Design review: a three-helix minibinder against a DUF3969 family protein from Pseudomonas

One lysine stands out at this site. It sits on a target helix with greasy neighbors along the same face, so a binder has to offer it negative charge while covering the nonpolar surface around it. The target is a DUF3969 family protein from Pseudomonas, and the sequence used here may be only one domain of it. Every structure and every ranking below is computed: a structure prediction model's confidence in the interface stands in for binding, and nothing has been measured in the lab.

Target sequence: MKMICVPLTLEAMRLLDINDCPDSLLETIHLTDEDYKKLLISGAVETINNTLGKIIDDYEDESINTNEDLIKALAIFKDHLTPENSSIMKKLIHLNTIAIKNHTGLFFFF

Starting binder, 67 residues: SDDELVIKGAEFYLKFIDAAEKKDEDEAKELLDELKEFIEEYDLEDDEDFAAAVQEGKDILKELQNN

Predicted structure:
Amino acid sequence: MKMICVPLTLEAMRLLDINDCPDSLLETIHLTDEDYKKLLISGAVETINNTLGKIIDDYEDESINTNEDLIKALAIFKDHLTPENSSIMKKLIHLNTIAIKNHTGLFFFF
Amino acid sequence: SDDELVIKGAEFYLKFIDAAEKKDEDEAKELLDELKEFIEEYDLEDDEDFAAAVQEGKDILKELQNN
Repeated sequence: MKMICVPLTLEAMRLLDINDCPDSLLETIHLTDEDYKKLLISGAVETINNTLGKIIDDYEDESINTNEDLIKALAIFKDHLTPENSSIMKKLIHLNTIAIKNHTGLFFFF
Repeated sequence: SDDELVIKGAEFYLKFIDAAEKKDEDEAKELLDELKEFIEEYDLEDDEDFAAAVQEGKDILKELQNN
């Protein structure tokens, strides 16, 4: 199952890096196959990869964890929101704000 | 801080999207008033991101009023 999560503290982010973070210290969305397809079709992931130098892809782990990149990612998600994908895109925008607030990151486990 | 303003702007954006999806003209009007009050309170009249947010809110409200 594909996931996107945000560590709620810097310590949680450290624990996540060593695969030892309790679920209670993460804000997580689990993507259905339909949500994942909508996200890819939106072009948001491709734009993030091209603009931020990321490799968000199938069977890859990737993160967005600097303030500058998180602000750019937020703008990209807003720009790619459509009525067809709004359910998943709103969740991503929400997670993005949590990452900015907590000084952590968006983590993609695809 | 700048992070708090970015977060607040995104929160307004999500609320406007929710109002548009619900076709709730009264909620959109209320959100636009709240956004303008926030701008005045924090002296954001010259901030281009919040100016764009006001225009986005106005566009959403206009669409709801035309339907």

The lysine is the target's Lys90. In the starting model, binder helix 1 does nearly all the work. Its Asp18 and Glu21 both form salt bridges with Lys90, and Glu21 also hydrogen-bonds to Ser86. Leu14 lies against Lys90, Ile93 and His94, while Ile17 covers Leu81 and Lys90. Further along, Tyr13 rests on Lys78 and Ile93 and its side chain hydrogen-bonds to the backbone of Lys78. Ala10 sits on Leu74, Ile7 covers Thr97, Ile100 and Lys101, and Asp3 hydrogen-bonds to Asn67 while touching Ile100. This design is the first reference.

Round 1 makes a single change, I7G, on helix 1. Predicted binding is strongly reduced, and the reference stays. Ile7 had covered the target's Thr97, Ile100 and Lys101; with Gly7 the model no longer settles on an arrangement it trusts, so no new contacts can be read. The likely reason is size: glycine has no side chain to cover that nonpolar patch.

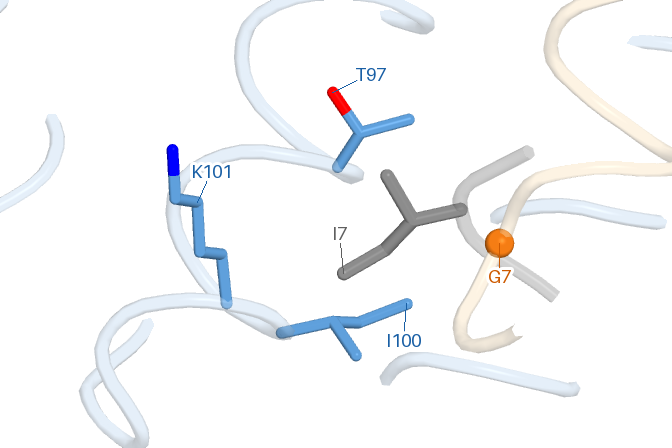
Close-up of I7G laid onto the earlier design's pose, with the old side chain gray, the new one orange and the target's Thr97, Ile100 and Lys101 blue. Throughout, dashed lines are the polar contacts of just the one model drawn; only those that persist from model to model count as bonds in the text.

Round 2 combines D3W/V6M/L14V/E21S, all on helix 1. The variant ranks far worse than the reference, which is kept. Asp3 had bonded to Asn67, Val6 had sat at the edge of Leu74 and Ile100, Leu14 had covered Lys90, Ile93 and His94, and Glu21 had held Ser86 and Lys90. None of the replacements has a reliable placement. Serine carries no charge to offer Lys90, which may contribute, but the four changes cannot be separated.

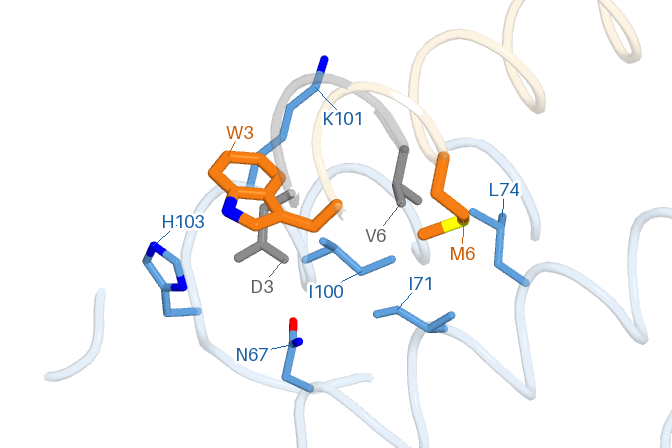
Close-up of D3W and V6M with the target's Asn67, Ile71, Leu74, Ile100, Lys101 and His103.

Round 3 tests E21H alone. The modelled interaction gets much weaker, and the reference does not move. Glu21 had paired with Lys90 and hydrogen-bonded to Ser86; His21 leaves the model without a dependable pose. Histidine lacks glutamate's negative charge, which probably matters opposite a lysine.

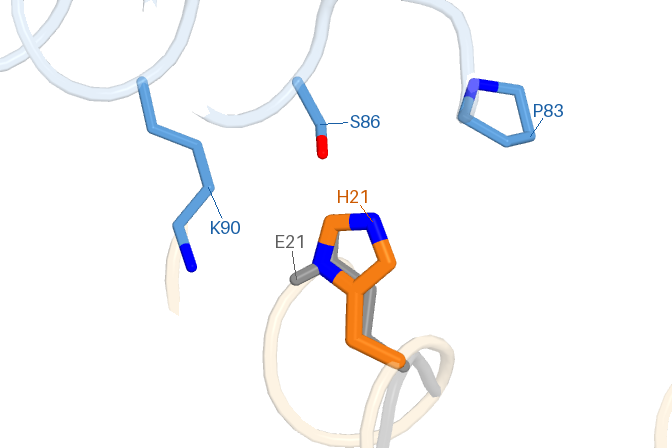
Close-up of E21H with the target's Pro83, Ser86 and Lys90.

Round 4 brings D3W/V6M/I7Y/L14I together. Again predicted binding drops by a large margin, and the variant is set aside. The contacts of the original residues with Asn67, Ile100, Thr97, Lys101, Lys90, Ile93 and His94 can no longer be traced in a trusted model. Two large aromatic rings at positions 3 and 7 may be too bulky for this end of the interface, though the grouping leaves that open.

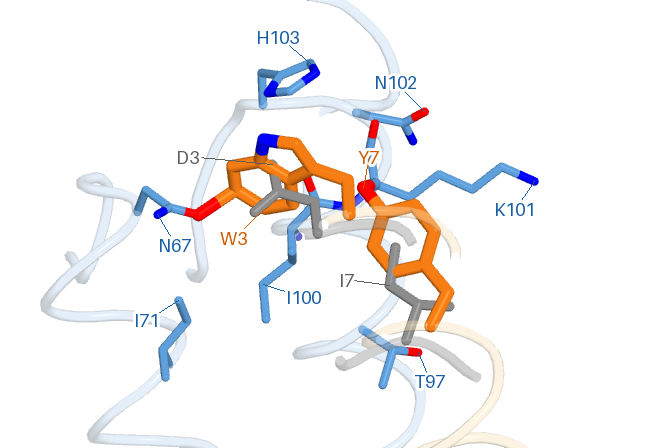
Close-up of D3W and I7Y with the target's Asn67, Ile71, Thr97, Ile100, Lys101, Asn102 and His103.

Round 5 returns to position 7 with I7L alone. It ranks worse, a plain loss rather than a collapse, and the reference remains. Leu7 still covers Thr97, Ile100 and Lys101, and the neighboring Val6 even gains contact with Ile71. The contact list therefore does not explain the result. Leucine matches isoleucine in size but not in shape, so fit is one possible cause.

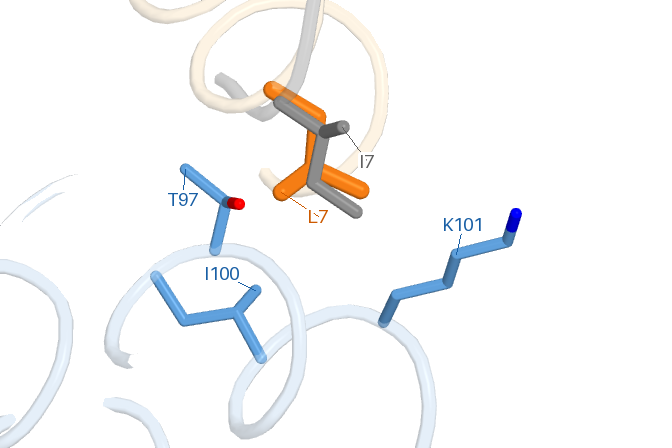
Close-up of I7L with the target's Thr97, Ile100 and Lys101.

Round 6 carries D3G/A10S/L14I/E21N. Its modelled interaction is far weaker, and nothing is carried forward. The reference uses these positions to reach Asn67 and Ile100, Leu74, the Lys90 to His94 stretch, and Ser86 with Lys90; the variant has no pose firm enough to show what replaces them. Losing charge at both Asp3 and Glu21 may hurt, but no single change can be blamed.

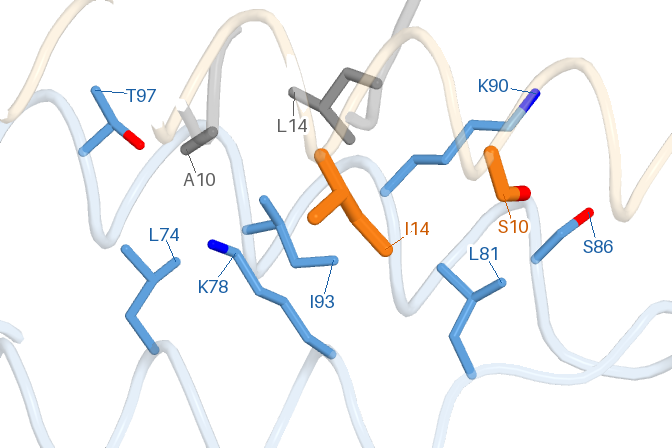
Close-up of L14I and A10S with the target's Leu74, Lys78, Leu81, Ser86, Lys90, Ile93 and Thr97.

Round 7 is I7Y/A10W/L14Q/D18I. Predicted binding falls steeply, so the reference holds. Ala10 had fitted against Leu74 and Asp18 had paired with Lys90; Trp10 and Ile18, like Tyr7 and Gln14, have no trustworthy placement. Tryptophan is far larger than alanine, and a clash in size there is plausible but not isolated.

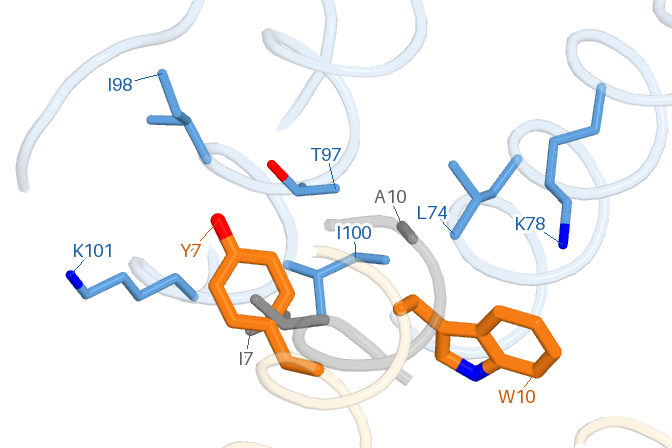
Close-up of I7Y and A10W laid onto the earlier design's pose, with the target's Leu74, Lys78, Thr97, Ile98, Ile100 and Lys101.

Round 8 changes one residue, L14D. The variant ranks far below the reference, which stays in place. Leu14 had lain across Lys90, Ile93 and His94, and Asp14 yields no dependable model. Although a negative charge might suit Lys90, a small charged group is probably a poor substitute for leucine's nonpolar cover over Ile93.

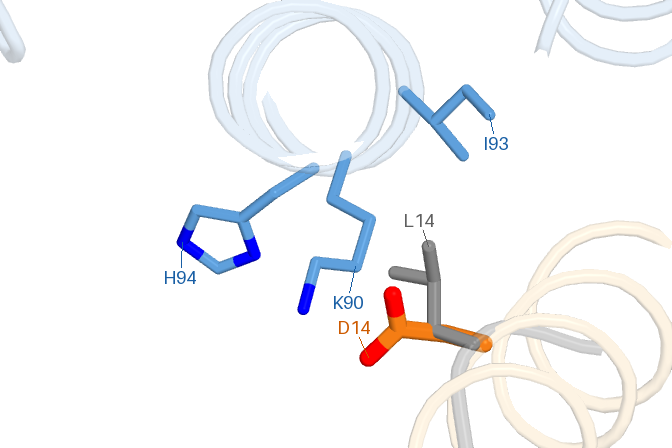
Close-up of L14D laid onto the earlier design's pose, with the target's Lys90, Ile93 and His94.

Round 9 pairs D3V/Y13Q. The computed interaction weakens greatly, and neither change is kept. Val3 loses the hydrogen bond to Asn67 and only grazes Asn67 and Ile100. Gln13 still rests on Lys78 but gives up Ile93 and the bond to the Lys78 backbone. Asp18, itself unchanged, loses its salt bridge with Lys90. Glutamine has no aromatic ring to cover Ile93, a likely part of the loss.

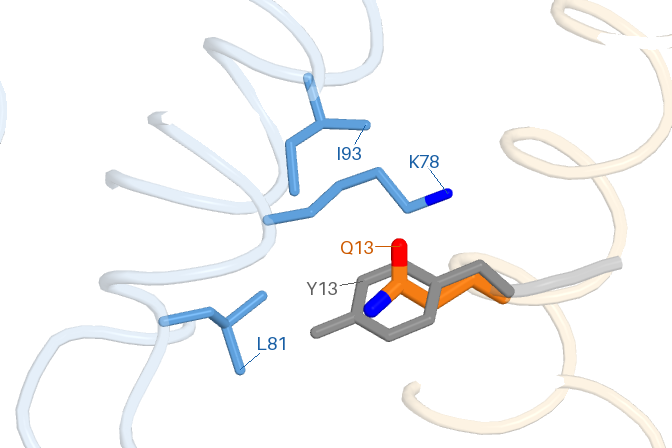
Close-up of Y13Q with the target's Lys78, Leu81 and Ile93.

Round 10 joins L14H/E21D. Predicted binding is much reduced, and the reference is unchanged. The binder now adopts a different pose: His14 sits against Asn67 instead of Lys90, Ile93 and His94, and Asp21 has no lasting target contact. Aspartate keeps the charge but is shorter than glutamate, which may limit its reach; the shared shift in pose prevents a firmer reading.

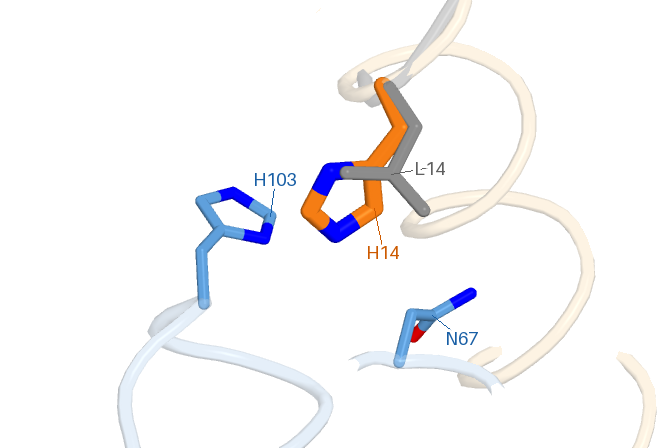
Close-up of L14H, with the old binder laid onto the new pose and the target's Asn67 and His103.

Round 11 makes one change on helix 3, D49E. It ranks better and becomes the new reference. Neither Asp49 nor Glu49 holds a steady contact with the target, so the interface offers no explanation. The charge is the same and the side chain only slightly longer; any benefit presumably arises indirectly.

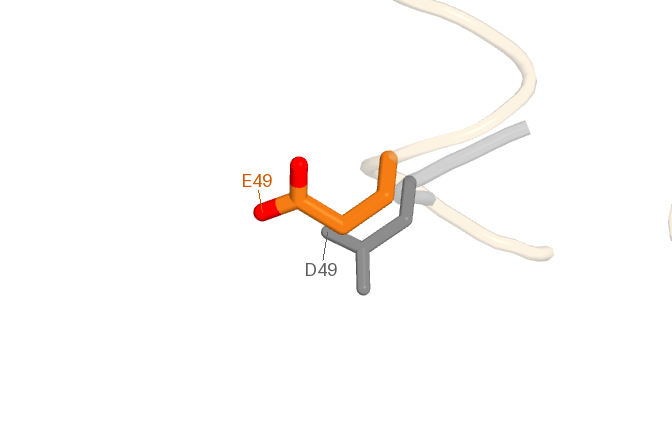
Close-up of D49E, with no target residue close enough to be drawn.

Round 12 applies D3N/I7V/Y13F on helix 1 and I39V on helix 2. The modelled interaction gets stronger, and all four changes enter the reference. Asn3 keeps both the hydrogen bond to Asn67 and the contact with Ile100. Val7 still covers Thr97, Ile100 and Lys101. Phe13 gives up the bond to the Lys78 backbone but keeps Lys78 and Ile93 and adds Leu81. Val39, like Ile39, stays clear of the target. Elsewhere, Val6 reaches Ile71 and Glu11 forms a salt bridge with Lys101. That added charge pairing may help, but the credit belongs to the group.

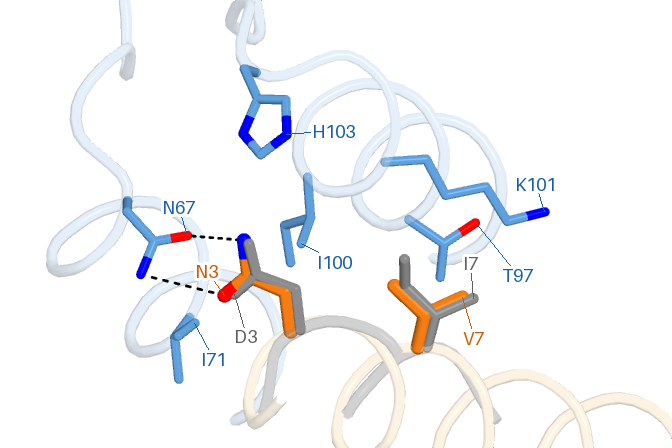
Close-up of D3N and I7V with the target's Asn67, Ile71, Thr97, Ile100, Lys101 and His103.

Round 13 tries A10V/E11D/F13Y/L14E on the updated reference. Predicted binding is sharply reduced, and all four are dropped. Ala10 on Leu74, Glu11 with Lys101, Phe13 over Lys78, Leu81 and Ile93, and Leu14 beside Lys90 all give way to a model without a reliable pose. Glu14, like Asp14 before it, places charge where nonpolar cover had been, a plausible but unproven cause.

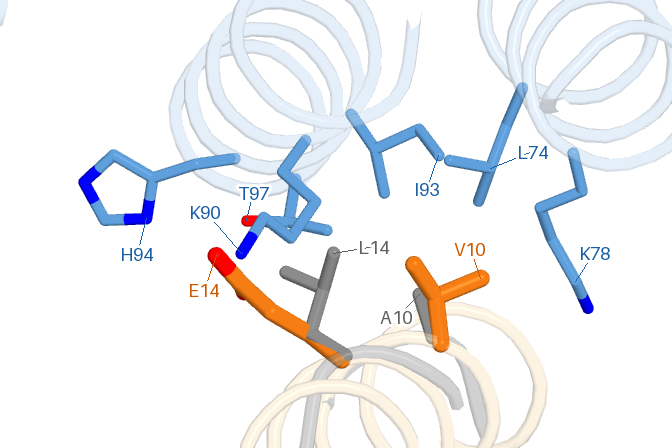
Close-up of A10V and L14E laid onto the earlier design's pose, with the target's Leu74, Lys78, Lys90, Ile93, His94 and Thr97.

Round 14 is L35M alone, on helix 2. The variant ranks worse, and Leu35 is retained. Neither residue steadily touches the target, so contacts cannot account for the drop. An effect within the binder itself is possible, but nothing here demonstrates it.

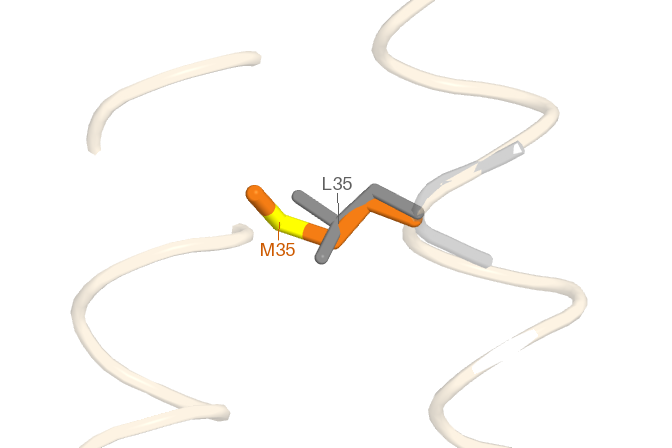
Close-up of L35M, with no target residue close enough to be drawn.

Round 15 pairs D2Y on helix 1 with E56K on helix 3. Predicted binding is improved, and both changes join the reference. Asp2 had no steady contact, whereas Tyr2 lies against Ile71. Glu56 was likewise idle, whereas the Lys56 side chain hydrogen-bonds to the backbone of Asp79 and Leu81 and rests on Asp79. Glu21 adds packing against Lys90, and Glu49 now meets Ala75, while Phe13 loses Leu81. Replacing a negative charge with a positive one near Asp79 is chemically sensible, but the two changes are not separated.

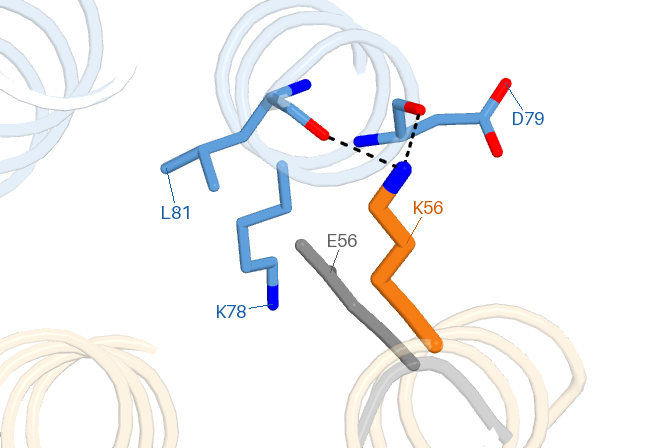
Close-up of E56K, with the old binder laid onto the new pose and the target's Lys78, Asp79 and Leu81.

Round 16 combines N3K/E21Y/K56W/I60Y. It ranks far worse, leaving the reference as it was. Lys3 keeps Ile100 but exchanges the Asn67 hydrogen bond for one to His103. Tyr21 merely brushes Ser86 and loses Lys90 altogether. Trp56 covers Leu81 without the backbone hydrogen bonds, Tyr60 moves onto Pro83, and Tyr2 loses Ile71. The missing negative charge opposite Lys90 is a likely contributor among several.

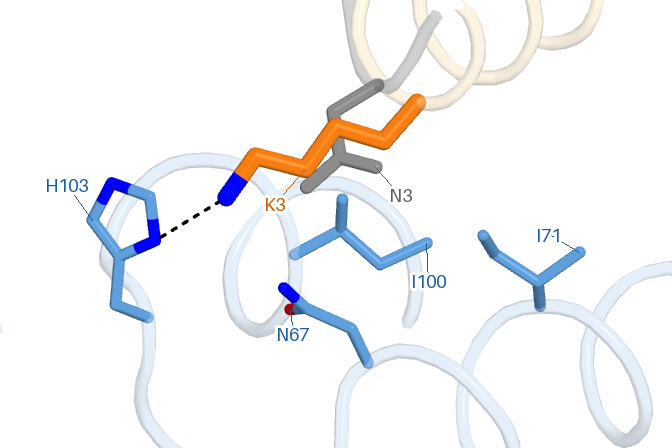
Close-up of N3K with the target's Asn67, Ile71, Ile100 and His103.

Round 17 applies V7F/I17M/E21L/K56R. The predicted interaction is far weaker, and the reference stands. Phe7 loses Ile100, Met17 loses Lys90, and Leu21 exchanges its polar contacts for packing on Pro83 and Ser86. Arg56 keeps a hydrogen bond to the Leu81 backbone but not its contacts with Asp79. Ala10, Glu11 and Phe13 also lose their contacts with Leu74, Lys101 and Ile93. Two gains, Asn3 bonding to the Ile100 backbone and Glu49 pairing with Lys78, do not offset this. Uncharged Leu21 cannot pair with Lys90, probably one cause of several.

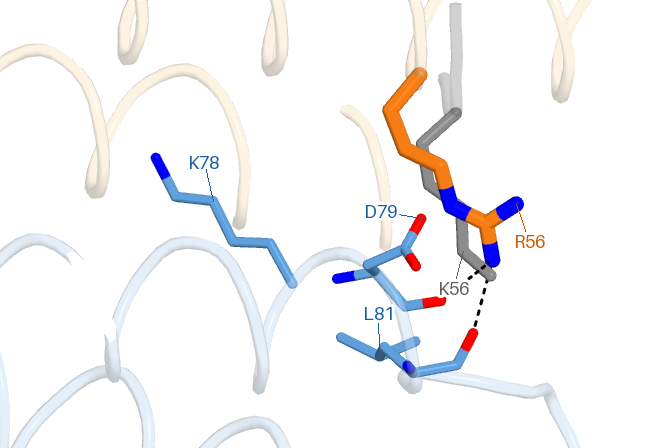
Close-up of K56R with the target's Lys78, Asp79 and Leu81.

Round 18 groups E11N/F13R/D18N/E21T. Predicted binding collapses relative to the reference, which is kept. Glu11 had paired with Lys101, Asp18 and Glu21 with Lys90, and Phe13 had covered Lys78 and Ile93; no replacement has a credible placement. The set removes three negative charges and adds a positive one near Lys78, an unfavorable balance against a lysine-rich surface.

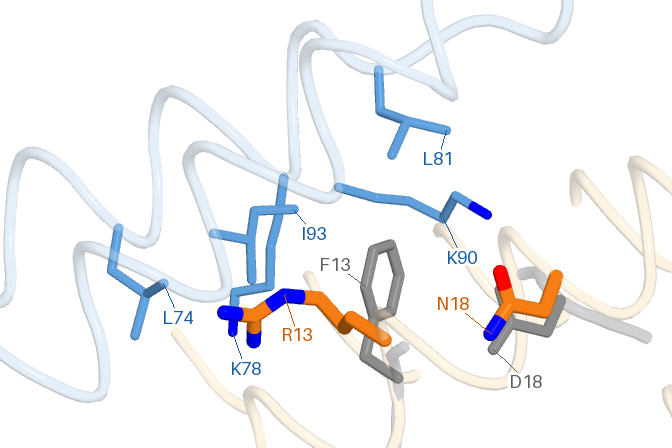
Close-up of F13R and D18N laid onto the earlier design's pose, with the target's Leu74, Lys78, Leu81, Lys90 and Ile93.

Round 19 pairs Y42N on helix 2 with A53F on helix 3. The variant ranks worse, though not drastically, and neither change is adopted. Position 42 has no steady target contact either way, and Phe53, like Ala53, only skims Lys78. Glu21 loses its packing on Lys90 but keeps its salt bridge and hydrogen bond. The larger ring earns no clear new contact, and the contacts explain the drop only in part.

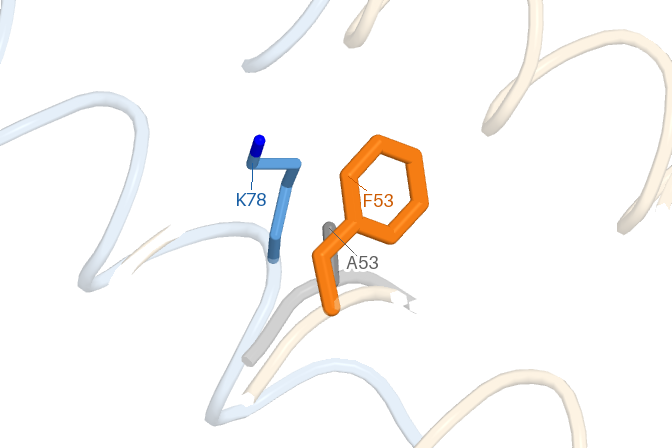
Close-up of A53F with the target's Lys78.

The best design overall is the reference set in round 15. It carries D2Y/D3N/I7V/Y13F/I39V/D49E/E56K relative to the start, ranks far better than the start, and has a confident predicted interface.

Final binder: SYNELVVKGAEFFLKFIDAAEKKDEDEAKELLDELKEFVEEYDLEDDEEFAAAVQKGKDILKELQNN

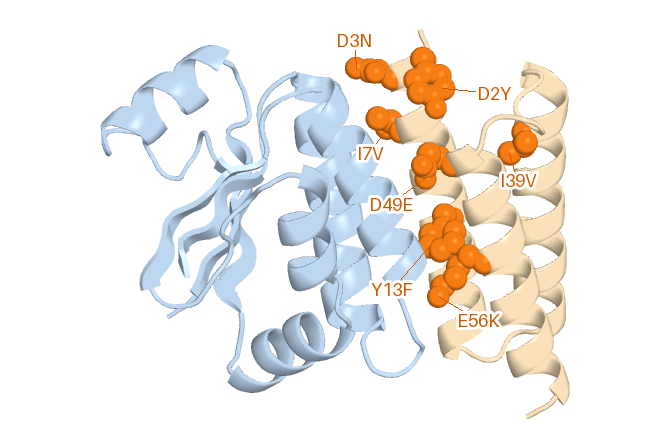
The whole final complex, target pale blue and binder pale orange, with the side chains that differ from the start shown as orange spheres.

What this target wants, as far as the predictions go, is a helix that alternates nonpolar cover with negative charge. Lys90 favors Glu21 and Asp18. Histidine at 21 fails on its own, and every other replacement tried at either position sits in a group that ranks far worse, including the shorter aspartate at 21. Glu11 facing Lys101 follows the same logic, with only grouped evidence.

Between the charges, Leu14 is the residue to protect. Aspartate there fails alone, and valine, isoleucine, glutamine, histidine and glutamate all appear in failing groups. Position 7 favors a compact branched side chain, isoleucine or valine; glycine is strongly disfavored, leucine is plainly worse, and tyrosine and phenylalanine occur only in failing groups. Position 13 favors an aromatic ring over Lys78 and Ile93. Phenylalanine is in the best design and tyrosine served in the start, while glutamine and arginine fare badly in company. Ala10 is best left small and nonpolar, and Ile17 left alone, though neither has been tested singly.

At the edges, position 3 favors asparagine or aspartate, which can bond to Asn67. Tyr2 against Ile71 and Lys56 beside Asp79 are favored as a pair, their separate worth unknown; tryptophan and arginine at 56 appear only in failing groups. Away from the contacts, Glu49 is favored and Leu35 is better kept, for reasons the interface does not show. The main things to avoid are charge at position 14, lost negative charge opposite Lys90, and several changes at once along helix 1, which usually leave the cause of a failure unreadable.